# Designing a minibinder for a CinA family protein

A proline sits on a helix in the middle of this binding site, with aspartates, glutamates and small hydrophobic side chains around it. The target is a CinA family protein from Propionibacteriaceae, and the binder is an 88-residue miniprotein that meets it with its first and third helices. Every structure here, and every gain, loss or draw, is a computational estimate rather than a measurement.

Target sequence: MTEDDGDEELRSAAADLLAALAREGLTLGCCESLTGGLLAATITDVPGASRSFRGGLVTYASDLKCSLVGLEPEHVAEHGVITAHTARTMAQGARRVLGCDLAIACTGVAGPDPQDGAQVGTVWLSVAGPWGASDHLLQLDGDRQCIRRITVLEGIRRAREELLAGPRSGRSTAGSVRTDTGRSTLK

Starting binder: SLRNTPREPGESPAEHVERVERARRRRNRIKVDLGRQMVGTAKRNWPSLSEDAQAFYAEMERVLKNPAAFAASFFEFARRYRAFLAAE

Folding the sequences together gives this model.
């Protein structure tokens, strides 16, 4: 896959999500760590994104996760930041801070070195909405940029899936664990 | 601690101690790094802090001069930190 094909895939996914949000009259925000602003940049690359996208947070330093989105310092010390709880806290905090309906959050290891006992390519995503939140574990291959780009793509796709699933009764589970190359197999 | 981290199958007592100590050192490094980040942020925003918050962060900075002492006190500092964030 060429770089141009990857960029087009990201832009297309973002456009599809924004179109779905506009149809529902819902707003979007994000809270990023390993992706460093790439998620927000991908969304805002779509003309008219401001109709639905409210903004994002980049909680790159661990203390910013505590001060900006309410992650417990105790959790950071005991478990590090590469956890389902961290991603969920980031997503729910983004909804609160940004005043948005949906939020996408990601925390993980882009490399080249492992972090907090997690190997390179370990990423937790969370999508939070009015119905609650869903957490997803990704096990990604590739270099730093590949891991960051796949994380963005998967976050956007899962947010759209959550939105399209909308009126389903009984949101029963979150925090599912996956061992795939960036694809969730749980549906 | 060794009491809260059972030996794995096939792990010798010496290997168990080493694994637990690695985990302890990693957690202590995380505690110290986080404390330094909190103090750094506080110093950049010092005039906006209440006198009580200033006293808290000054105490945290003093204890951080001995990283092992800070790590041993970390959860008490974390509790107070969260209280100041809620008040600020």
């Amino acid at each position: 896959m060429t770089e141009d094909d990857g960029d087009e895939e990201l832009r297309s996914a973002a456009a599809d999500l924004l179109a779905a949000l506009a149809r529902e009259g819902l707003t979007l925000g994000c809270c990023e760590s390993l992706t460093g602003g790439l998620l927000a940049a991908t969304i805002t690359d779509v003309p008219g994104a401001s109709r639905s996208f409210r903004g994002g947070l980049v909680t790159y330093a661990s203390d910013l996760k505590c001060s900006l989105v309410g992650l417990e310092p105790e959790h950071v010390a005991e478990h590090g930041v590469i956890t389902a709880h961290t991603a969920r806290t980031m997503a729910q905090g983004a909804r609160r801070v940004l005043g948005c309906d949906l939020a996408i959050a990601c925390t993980g290891v882009a490399g080249p070195d492992p972090q907090d006992g997690a190997q390179v390519g370990t990423v937790w995503l969370s999508v939070a909405g009015p119905w609650g939140a869903s957490d997803h574990l990704l096990q990604l291959d590739g270099d730093r940029q590949c891991i960051r780009r796949i994380t963005v793509l998967e976050g956007i796709r899962r947010a759209r899936e959550e939105l399209l699933a909308g009126p389903r009764s009984g949101r029963s589970t979150a925090g599912s664990v996956r061992t795939d190359t960036g694809r969730s197999t749980l549906k | 601690s060794l009491r809260n981290t059972p030996r794995e199958p096939g792990e010798s007592p010496a290997e168990h101690v080493e694994r637990v100590e690695r985990a302890r050192r990693r957690r202590n490094r995380i505690k110290v790094d986080l404390g330094r980040q909190m103090v750094g942020t506080a110093k950049r925003n010092w005039p906006s802090l209440s006198e009580d918050a200033q006293a808290f962060y000054a105490e945290m900075e003093r204890v951080l001069k001995n990283p092992a002492a800070f790590a041993a006190s970390f959860f008490e500092f974390a509790r107070r930190y969260r209280a100041f964030l809620a008040a600020e």

Each design makes one mutation in the incumbent, the best binder so far, and is judged against it.

1. The binder's Leu34, on helix 1, nestles among target residues Ser62, Asp63, Pro73 and Val76. Is isoleucine in place of Leu34 bad news for binding? Yes, predicted binding suffers badly. The binder no longer has a reliable placement on the target. Isoleucine is the same size as leucine but branches closer to the backbone, so shape probably matters here.

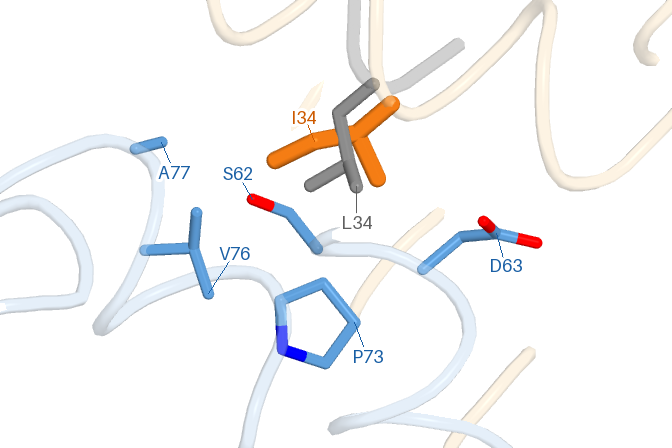
Isoleucine (orange) in place of Leu34 (gray), with target Ser62, Asp63, Pro73 and Val76 in blue. Only one of the repeated predictions is pictured each time, with dashes for its possible hydrogen bonds; the text follows the consensus of the predictions, so the two can differ.

2. On binder helix 3, Phe74 rests against the target's Pro73 and Ala77. With methionine in place of Phe74, is binding tightened or loosened? Loosened, by the look of the prediction. Methionine loses Pro73 and only grazes Ala77. New contacts elsewhere, with target Ala77, Asp116 and Gly117, do not compensate, which suggests that a flat ring covers the proline better than a flexible chain.

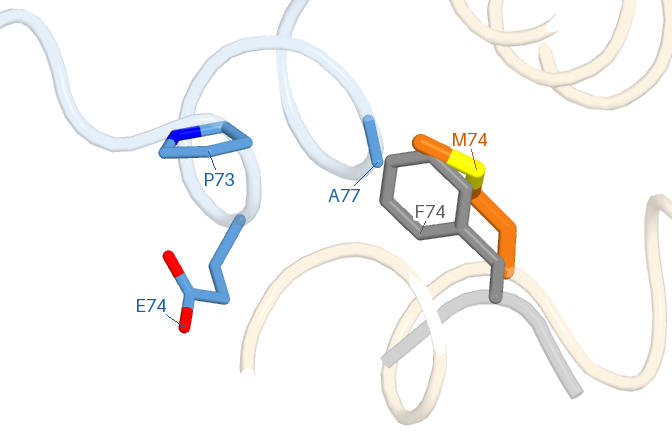
Methionine in place of Phe74, beside target Pro73, Glu74 and Ala77.

3. Gln37, on binder helix 1, lies against target Asp63 and hydrogen-bonds to its backbone. Where does tyrosine in place of Gln37 belong: stronger binder, weaker binder or no change? A much weaker binder, as modelled. No convincing complex emerges. A bulky, rigid ring probably cannot reproduce the bond that glutamine's slender amide makes.

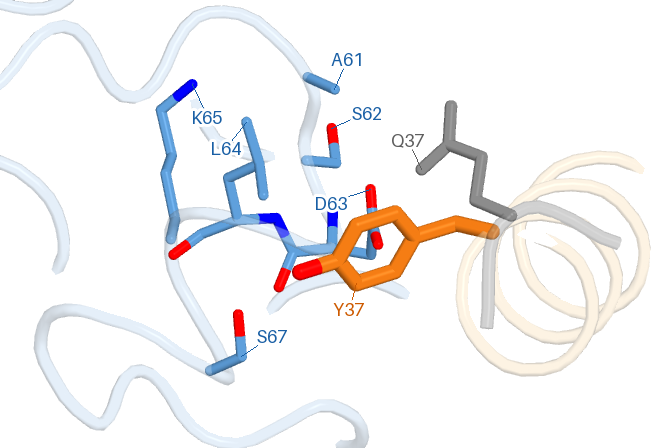
Tyrosine in place of Gln37, overlaid on the earlier design's pose near target Ser62, Asp63 and Leu64.

4. Would tyrosine in place of Leu34, which touches target Ser62, Asp63, Pro73 and Val76, help or hurt the interaction? It is predicted to hurt a great deal. How the binder sits becomes uncertain. With isoleucine also faring poorly, this spot seems to tolerate neither different branching nor a large ring.

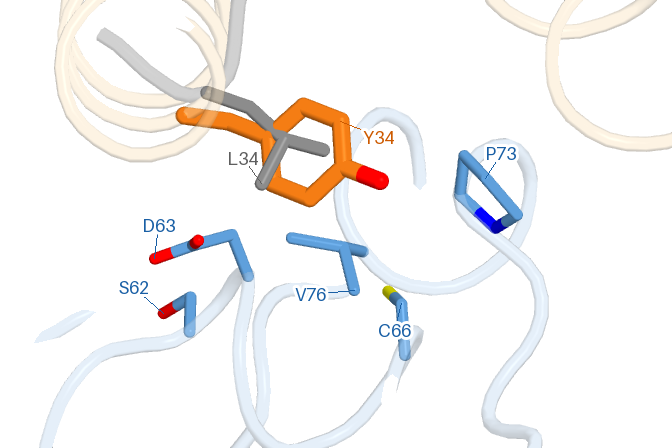
Tyrosine in place of Leu34, among target Ser62, Asp63, Cys66, Pro73 and Val76.

5. Arg26, on binder helix 1, just brushes the target loop carrying Asp116 and Gly117. With glutamate in place of Arg26, would the binder lose its grip? No, its computed grip stays about the same. Glutamate finds no lasting contact, and the incumbent stays. Even a charge reversal passes unnoticed, probably because this position lies at the rim.

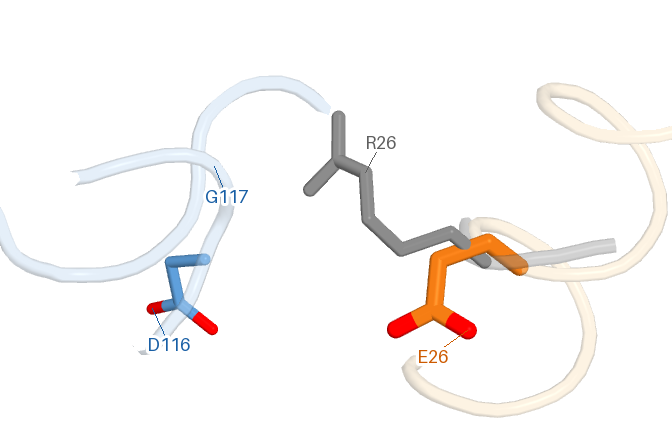
Glutamate in place of Arg26, with target Asp116 and Gly117.

6. Tyr81, on binder helix 3, leans on target Pro73. Is serine in place of Tyr81 an upgrade? No, it is a large predicted downgrade. The binder has no dependable bound arrangement. Aromatic rings pair well with proline, and little serine probably leaves a gap, though it may also give the binder's own helices less support.

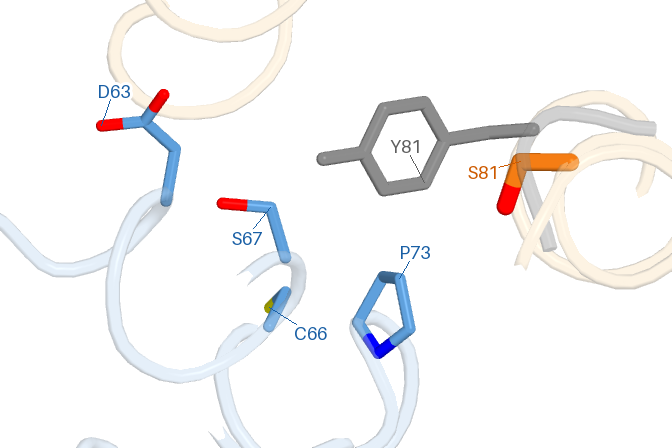
Serine in place of Tyr81, near target Asp63, Cys66, Ser67 and Pro73.

7. Arg27, on binder helix 1, sits against target Glu78. Does tryptophan in place of Arg27 spell trouble? Yes, modelled binding suffers. Tryptophan keeps Glu78 and reaches target His79 and Gly80, while binder Phe75 and Arg82 add packing against target Ala77 and Glu74, respectively. These extra contacts do not explain the decline; losing a positive charge beside a glutamate might.

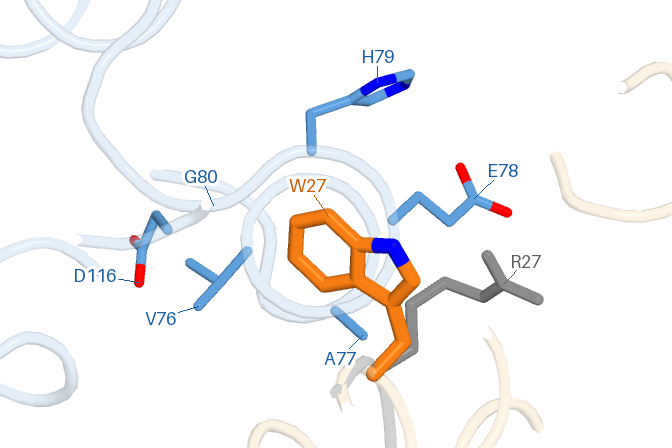
Tryptophan in place of Arg27, alongside target Glu78, His79 and Gly80.

8. With serine in place of Arg26, which skims target Asp116 and Gly117, is binding tightened or loosened? Seemingly neither, in the prediction. Serine makes no consistent contact, so the long arginine was probably contributing little. The incumbent is kept.

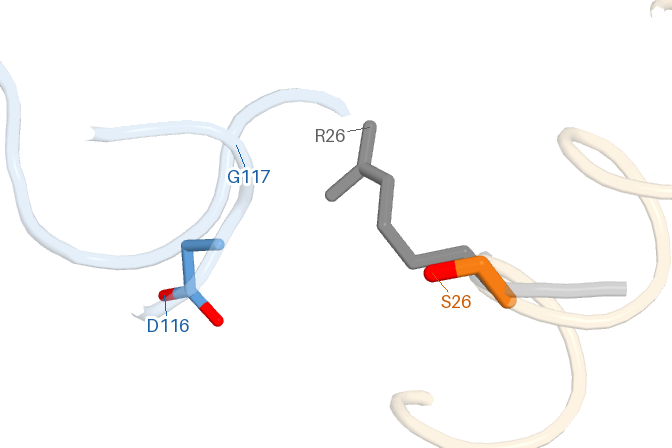
Serine in place of Arg26, with target Asp116 and Gly117.

9. Glutamine in place of Arg26 puts a neutral amide where arginine lightly meets target Asp116 and Gly117. Stronger binder, weaker binder or no change? Essentially no change is computed. Glutamine grazes the same pair, apparently too lightly to matter, and the mutation is not carried forward.

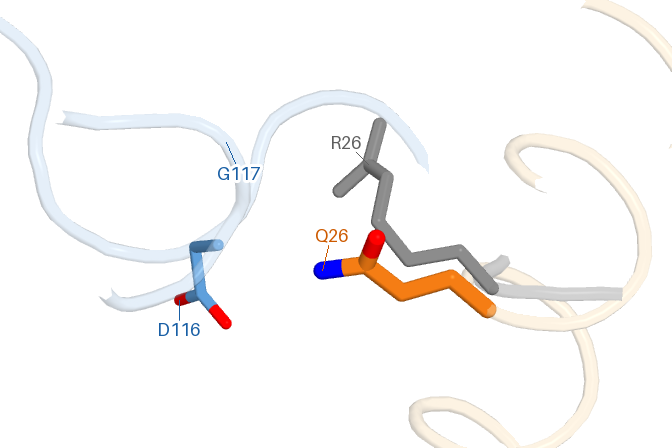
Glutamine in place of Arg26, with target Asp116 and Gly117.

10. Thr41, on binder helix 1, hydrogen-bonds to target Asp63. Would serine in place of Thr41 help or hurt? It is predicted to help, and this design becomes the incumbent. Serine has only a faint contact with Asp63, so the contacts do not account for the gain. Dropping threonine's methyl group may relieve crowding nearby.

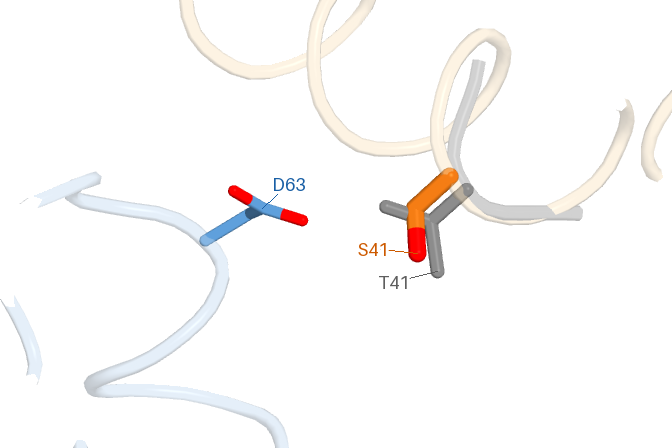
Serine in place of Thr41, beside target Asp63.

11. Ile30, on binder helix 1, makes a hydrophobic contact with target Val76. With arginine in place of Ile30, would the binder lose its grip? No, its predicted grip tightens, and this design takes over, keeping Ser41. Arginine hydrogen-bonds to the backbone of target Ala77 and Glu78, lies along Ala77, His79, Gly80 and Asp116, and forms a salt bridge with Asp116. Binder Arg27 also gains a salt bridge to target Glu78. The likely attraction is that arginine's broad, positive tip can serve both the carbonyls at the end of a target helix and an acidic loop.

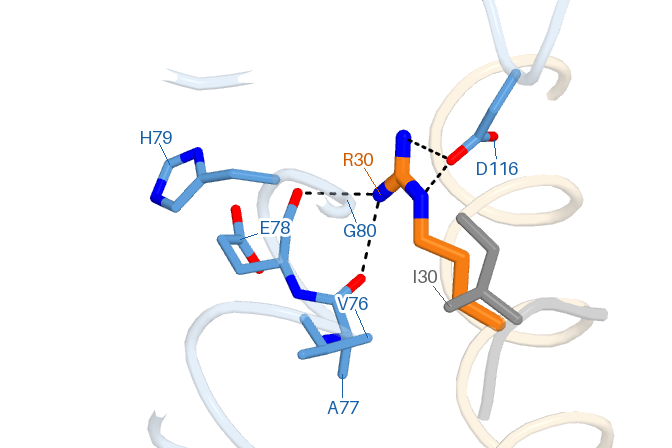
Arginine in place of Ile30, with target Val76 through Gly80 and Asp116.

12. In the new incumbent, binder Arg26 rests against target Asp116. Is lysine in place of Arg26 an upgrade? No, the prediction is more of a sidegrade, and arginine stays. Lysine only brushes target Asp116 and Gly117, so that closer contact seems dispensable.

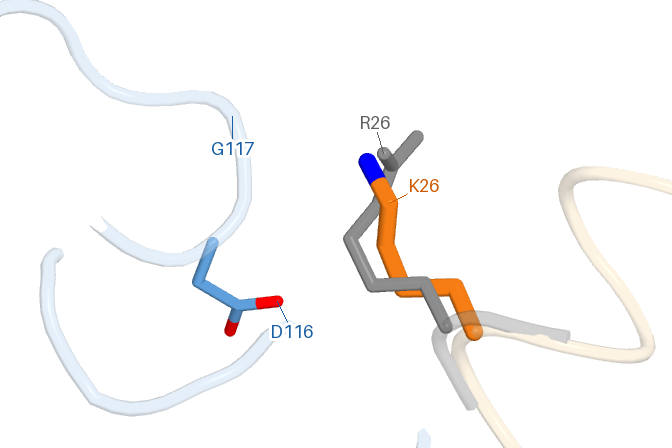
Lysine in place of Arg26, with target Asp116 and Gly117.

13. Binder Arg30 links the backbone of target Ala77 and Glu78 to Asp116. Is lysine in place of Arg30 bad news? Yes, predicted binding falls sharply. Lysine keeps the salt bridge with Asp116 but loses the backbone hydrogen bonds and the packing. Charge alone appears insufficient, and arginine's flat shape and multiple donors probably make the difference.

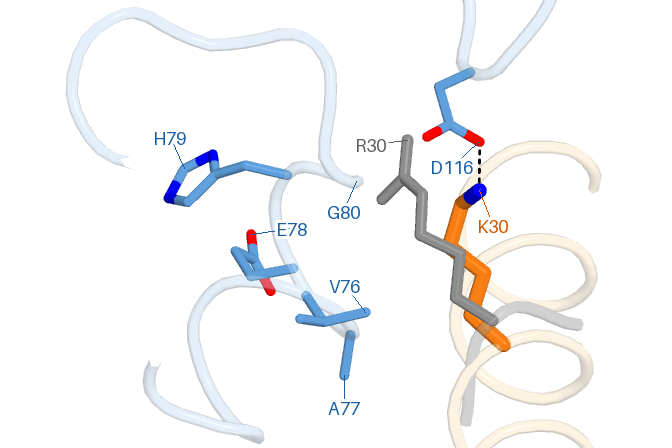
Lysine in place of Arg30, with target Val76 through Gly80 and Asp116.

14. Now that the incumbent's Arg26 leans on target Asp116, does glutamine in its place tighten or loosen binding? Neither, as far as the prediction shows, so the incumbent stands. Glutamine again skims target Asp116 and Gly117. This position seems as forgiving beside binder Arg30 as it is beside Ile30.

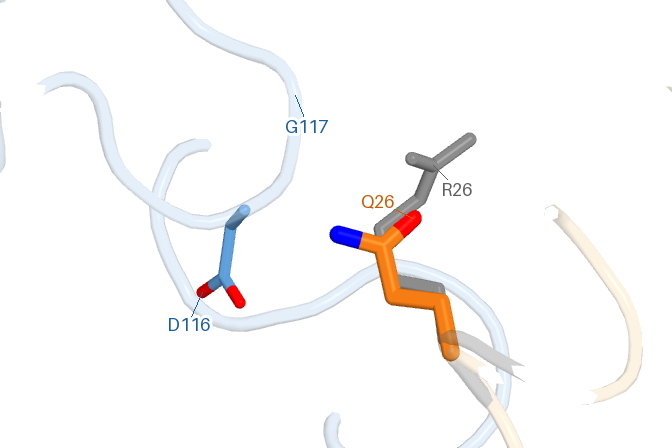
Glutamine in place of Arg26, near target Asp116 and Gly117.

15. Binder Phe74 covers target Pro73 and Ala77. Which bin takes tyrosine in place of Phe74: stronger, weaker or no change? No real change is predicted, and phenylalanine stays. Tyrosine keeps both contacts and adds a hydrogen bond to the backbone of Pro73. The ring seems to do the work, with the new bond perhaps just repaying the cost of taking a hydroxyl out of water.

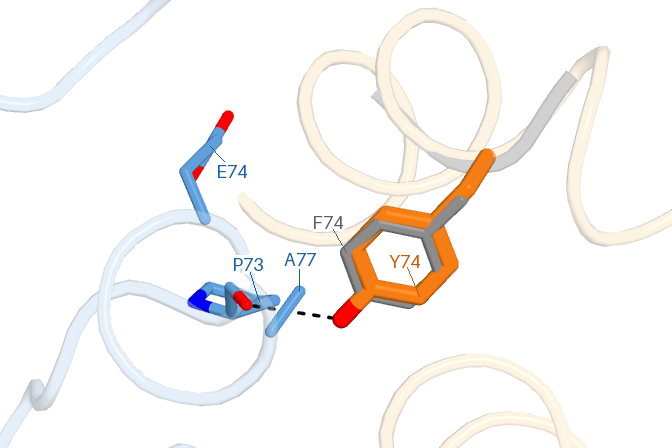
Tyrosine in place of Phe74, with the old binder overlaid on the new pose beside target Pro73, Glu74 and Ala77.

The best design carries serine in place of Thr41 and arginine in place of Ile30, and is predicted to bind far better than the starting one.

Final binder: SLRNTPREPGESPAEHVERVERARRRRNRRKVDLGRQMVGSAKRNWPSLSEDAQAFYAEMERVLKNPAAFAASFFEFARRYRAFLAAE

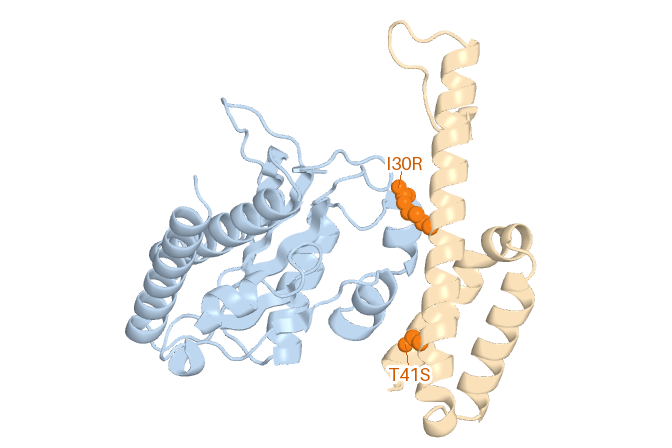
The final complex, with the target in pale blue, the binder in pale orange and the changed side chains, Arg30 and Ser41, as orange spheres.

What does this target want? Around its Pro73, the predictions favor a close hydrophobic fit from the binder: leucine at 34, tyrosine at 81, and phenylalanine or tyrosine at 74. Beside target Asp63, they favor glutamine at binder position 37, bonding to the target backbone, and serine over threonine at 41. Toward target Glu78 and Asp116, they favor arginines at binder positions 27 and 30, the latter supplying backbone hydrogen bonds as well as charge. Binder position 26 accepts every replacement tried.

The predictions argue against removing the binder's rings at 74 and 81, or introducing large ones at 27, 34 and 37. They also warn against assuming that similar residues are interchangeable: isoleucine at 34 and lysine at 30 both carry a heavy cost in modelled binding.